The starting design is a 63-residue minibinder whose two helices, joined by a short loop, lie against a largely helical face of a pectinesterase inhibitor domain-containing protein from rosids.

Target sequence: MTSFLPLVTLVCLLFYFAQANDQDNNIVHGSCKRAADGDPNISYEFCVACFEADRMSQPANVEDLALISINLTISNATKVSSCISKLLQNKTLDHFARDCLTTCLELYSDAYSTLRGVVDDLGSRDYYKANVDVSAAMDAAVTCEDGFKEREGLVSPLTKENDMFFQLNAISLAFIKMLH

Starting binder sequence: DKRKNMEAILKEMEKRLNRLHKFAKKSKNPKLKKRQEKRFMDVYKEYKKFRKFVRRYIKRKRR

The binder's Ile9, Met13 and Phe50 gather around the target's Tyr128, its Arg16 and Arg39 converge on the target's Asp139, and its loop reaches the target's Glu150. All structures and outcomes here are computed predictions, not laboratory measurements. Mutations always refer to the binder.

The first variant combines Asn5→Asp, Leu20→Phe and Phe23→His in helix 1 with Glu46→Asn in helix 2, and ranks far worse than the start. Asp5 trades a hydrogen bond to the target's Asp126 for an encounter between like charges. His23 keeps the target's Thr143 but loses Thr103 and Leu107, while Phe20 leans against Asp139 and position 46 stays unengaged. Repulsion and lost nonpolar contact may both contribute.

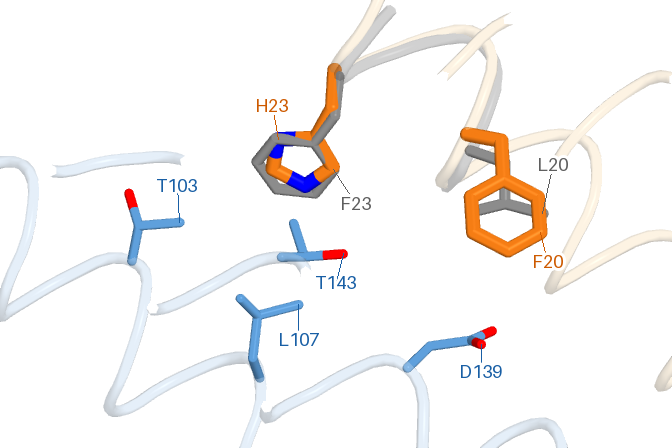
Phe23→His and Leu20→Phe near Thr103, Leu107, Asp139 and Thr143, with old side chains gray, new ones orange and target residues blue. These views use one predicted model apiece and draw its polar contacts as dashes; the text counts only contacts that most of the models share.

Arg16→Ser, alone in helix 1, is expected to hurt greatly. The arginine lies along the target's Ser135 and Ala136, hydrogen-bonds to the Ser135 backbone and forms a salt bridge with Asp139. With serine, the binder cannot be placed reliably, probably because so short and uncharged a side chain cannot do that work.

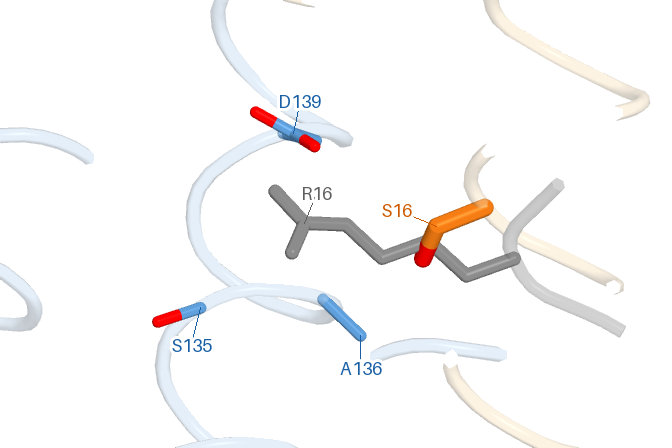
Arg16→Ser beside the target's Ser135, Ala136 and Asp139.

With Arg39→Phe in helix 2, the design ranks far worse. Arg39 pairs with the target's Asp139, touches Val142 and hydrogen-bonds to Thr143. A phenyl ring offers neither charge nor a hydrogen-bond donor to this acidic surface, which may be why the binding pose becomes uncertain.

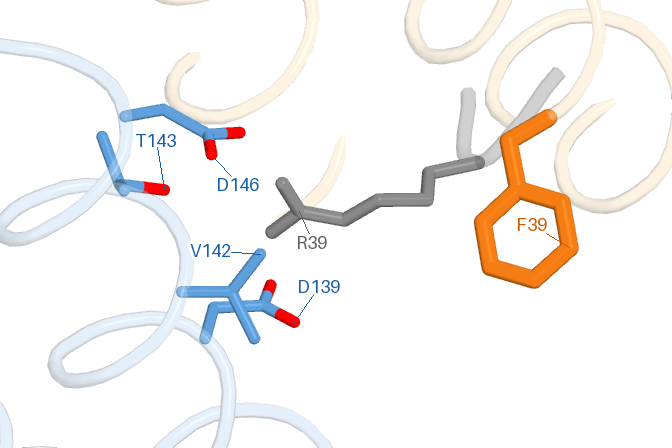
Arg39→Phe, overlaid on the earlier pose, with the target's Asp139, Val142, Thr143 and Asp146.

A variant carrying Phe23→Leu, Leu32→Trp, Arg35→His and Arg39→Met is expected to be a much weaker binder. In helix 2, it removes the arginines that pair with the target's Asp146 and Asp139, and puts a large ring where Leu32 meets Asp146, Lys149 and Glu150. No dependable pose emerges. Losing Arg39 could be enough, although the mutations cannot be separated.

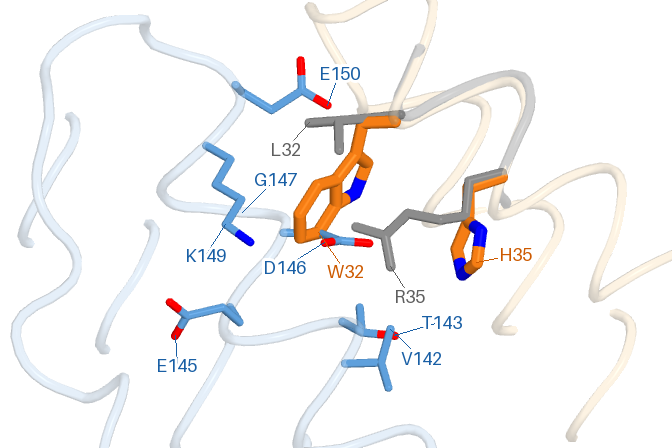
Leu32→Trp and Arg35→His, overlaid on the earlier pose, near the target's Asp146, Lys149 and Glu150.

Together, Phe23→His, Leu32→Asn, Arg35→Asn and Glu46→Val rank worse. His23 again retains only the target's Thr143. Asn32 hydrogen-bonds to Glu150 and the Asp146 backbone but leaves Lys149, Asn35 gives up the salt bridge to Asp146, and Val46 makes no lasting contact. The new hydrogen bonds apparently do not repay these losses.

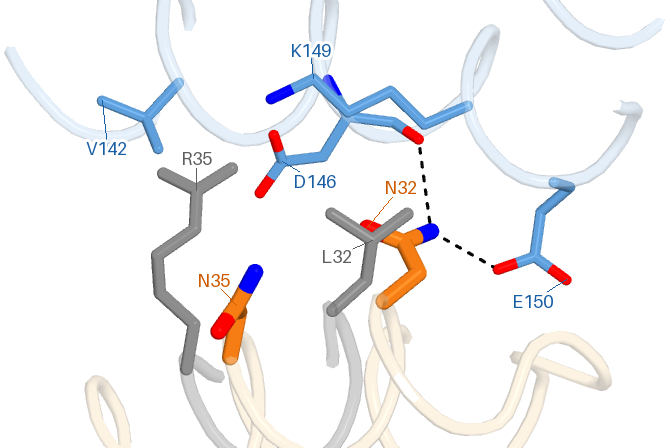
Leu32→Asn and Arg35→Asn with the target's Val142, Asp146, Lys149 and Glu150.

The set Ile9→Met, Arg16→Phe, Asn29→Arg and Leu32→Phe is expected to hurt badly. Originally, Ile9 rests against the target's Tyr128 and Lys129, and the backbone of loop residue Asn29 bonds to Glu150. The variant's placement is too uncertain to reveal new contacts, but removing Arg16 is a plausible cause, given the serine result.

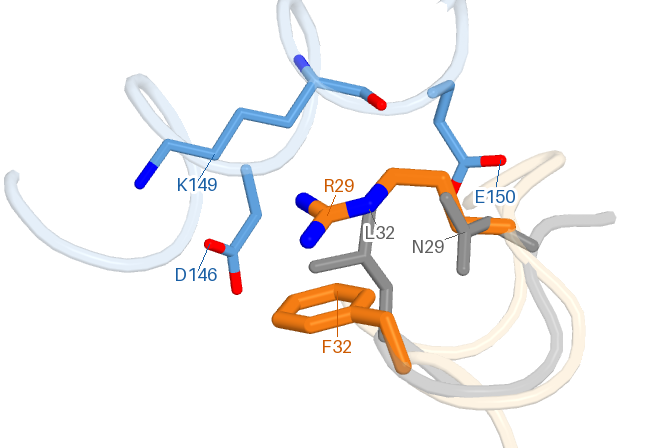
Asn29→Arg and Leu32→Phe, overlaid on the earlier pose, beside the target's Asp146, Lys149 and Glu150.

Combining Asn5→Phe, Glu12→Met, Arg16→Ile and Leu32→Phe gives a design that ranks far worse. Methionine removes a negative charge near the target's Asp133, but Phe5 cannot reproduce the side-chain hydrogen bond to Asp126, nor Ile16 the salt bridge to Asp139. The pose is again unresolved, consistent with a need for Arg16.

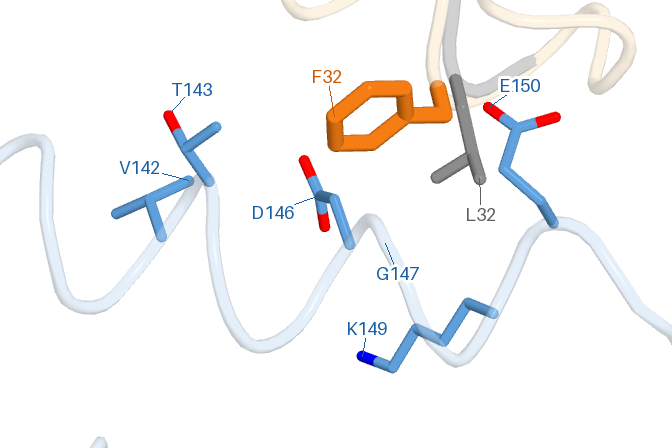
Leu32→Phe, overlaid on the earlier pose, near the target's Asp146, Lys149 and Glu150.

Met13→Gln, Lys28→Glu, Leu32→Phe and Arg39→Gln yield what is expected to be a weaker binder. In helix 1, Gln13 keeps the target's Val132 but loses Tyr128. Glu28 preserves the loop's backbone bond to Glu150, and Phe32 keeps the leucine's partners. Gln39 reduces the salt bridge with Asp139 to a neutral hydrogen bond and releases Val142 and Thr143, which probably contributes to the decline.

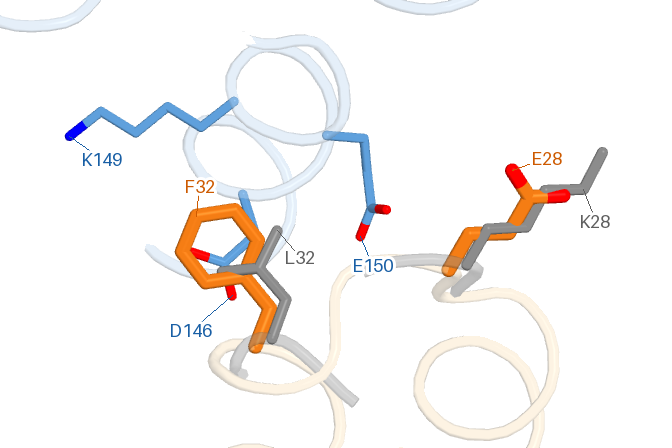
Leu32→Phe and Lys28→Glu next to the target's Asp146, Lys149 and Glu150.

Leu32→Ile by itself ranks better, and this variant replaces the start as the running best. Near the beginning of helix 2, isoleucine still sits against the target's Asp146 and Lys149, though here it loses the leucine's contact with Glu150. Its branching may fit the site more closely, but the contacts do not explain the gain.

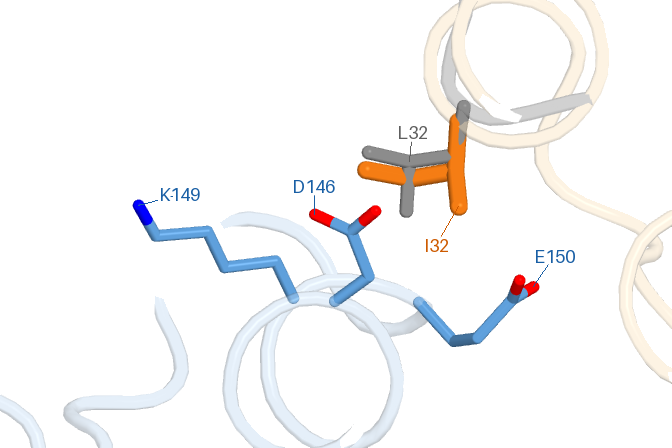
Leu32→Ile against the target's Asp146, Lys149 and Glu150.

Adding Phe50→Tyr in helix 2 leaves the ranking about level, and the mutation is not kept. Either ring lies against the target's Tyr128, and the added hydroxyl finds no new partner there.

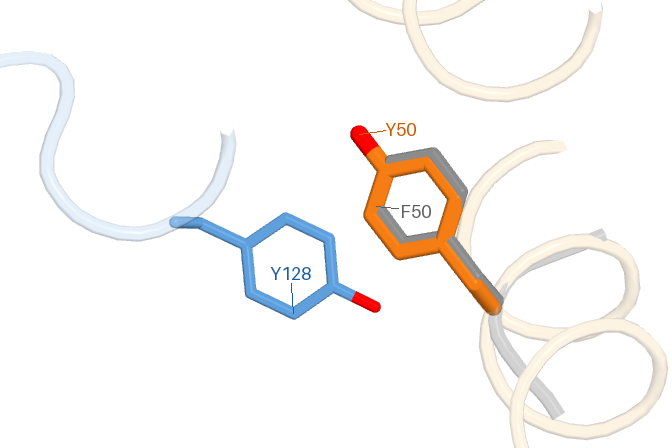
Phe50→Tyr beside the target's Tyr128.

With Met13→Leu, Arg19→Glu, Leu20→Asn and Arg39→Leu, the design ranks far worse than the running best. Met13 meets the target's Tyr128 and Val132, while Arg19 and Leu20, further along helix 1, only graze the surface around Asp139. In the running best, Arg39 contacts Val142 and Thr143 and takes Asp146 as its salt-bridge partner. Removing it while adding a negative charge near Asp139 may explain why no reliable pose is found.

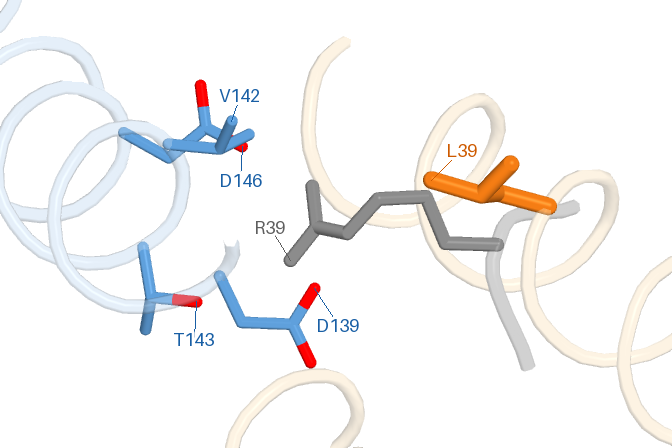
Arg39→Leu, overlaid on the earlier pose, with the target's Asp139, Val142, Thr143 and Asp146.

Asn5→Ser, Glu12→Gln, Glu37→Gln and Phe50→Tyr are together expected to help, and all four join Ile32 in the new running best. In helix 1, Glu12 placed its charge near the target's Asp133, whereas neutral Gln12 hydrogen-bonds to that aspartate and settles against Val132 and Ala136. The binder's Ile9 also gains contact with Val132. Ser5 preserves the bond to Asp126, Tyr50 stays with Tyr128, and position 37 in helix 2 remains out of steady contact. Relieving the repulsion at position 12 is the likeliest explanation, though no variant isolates it.

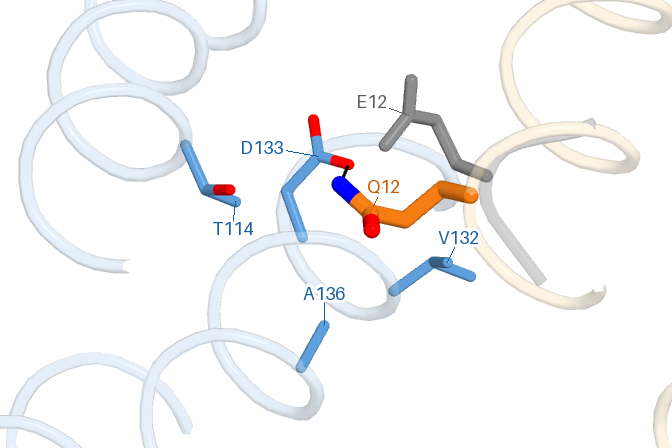
Glu12→Gln among the target's Thr114, Val132, Asp133 and Ala136.

A variant with Ala8→Glu, Gln12→Arg, Ser27→Glu and Asn29→Ile is expected to be a far weaker binder than the running best. Glu8, like the alanine, touches the target's Lys129. Arg12 gains a salt bridge to Asp133 and a hydrogen bond to Thr114, but leaves Val132 and Ala136 and approaches the positively charged Lys129. The loop loses its hydrogen bonds to Glu150, from both the Ser27 side chain and the backbone at positions 28 and 29. These losses seem to outweigh the new ion pairs, including one between the binder's Arg19 and Asp139.

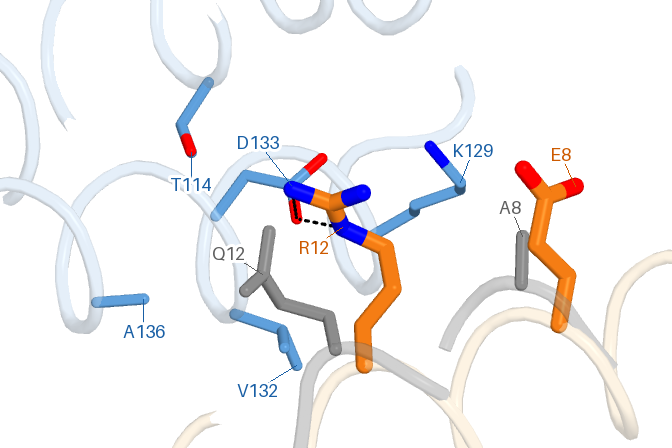
Gln12→Arg and Ala8→Glu near the target's Thr114, Lys129, Val132, Asp133 and Ala136.

Met13→Tyr ranks about the same as the running best and is not retained. The tyrosine keeps the target's Val132 and exchanges close packing with Tyr128 for a hydrogen bond, while the binder's Ile32 slips away from Glu150. The gain and losses may roughly cancel.

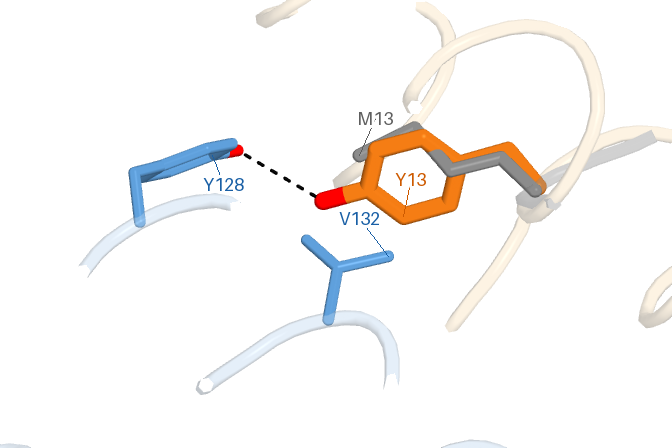
Met13→Tyr with the target's Tyr128 and Val132.

Lys28→Thr, in the loop, is expected to make little difference, so the running best stands. Threonine keeps the backbone bond to the target's Glu150 and adds another through its hydroxyl. The unchanged ranking suggests that this position works mainly through its backbone.

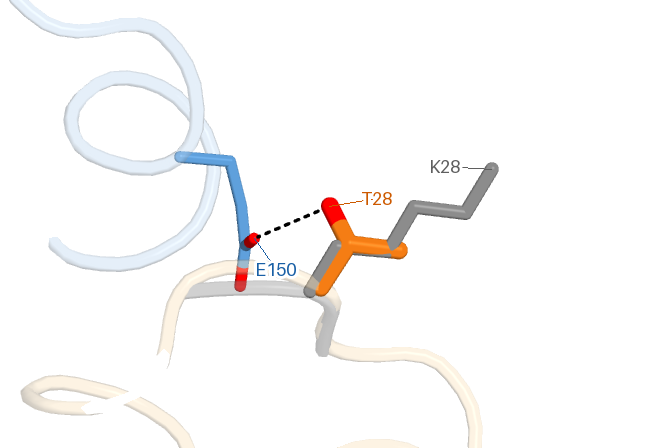
Lys28→Thr beside the target's Glu150.

The best design overall carries Asn5→Ser, Glu12→Gln, Leu32→Ile, Glu37→Gln and Phe50→Tyr. It ranks better than the start, and its interface is predicted with confidence.

Final binder sequence: DKRKSMEAILKQMEKRLNRLHKFAKKSKNPKIKKRQQKRFMDVYKEYKKYRKFVRRYIKRKRR

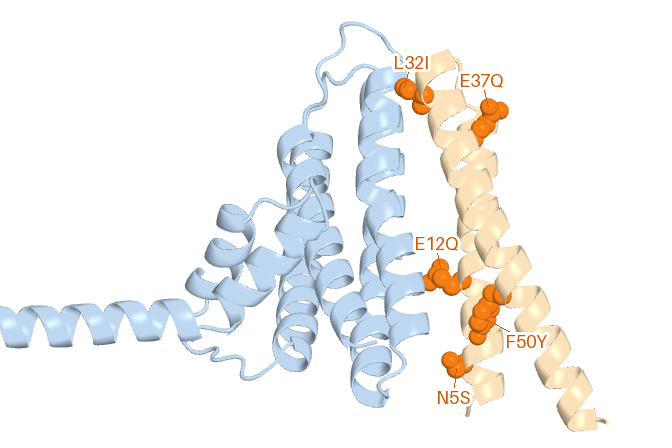
The final complex, with the target pale blue, the binder pale orange and side chains that differ from the start as orange spheres.

Against this target, the predictions most clearly favor arginines at binder positions 16 and 39, facing the acidic surface around the target's Asp139. Every variant lacking either ranks worse. They also favor isoleucine at 32 and, less directly, Arg35 opposite the target's Asp146, Phe23 against Thr103, Leu107 and Thr143, and a loop that hydrogen-bonds to Glu150. Around the target's Tyr128 and Val132, they support Ile9, methionine or tyrosine at 13, and phenylalanine or tyrosine at 50. Neutral polar side chains appear to suit positions 5 and 12, beside the target's Asp126 and Asp133. The predictions argue against placing acidic residues beside those aspartates, or giving up established packing and loop bonds for an extra polar contact.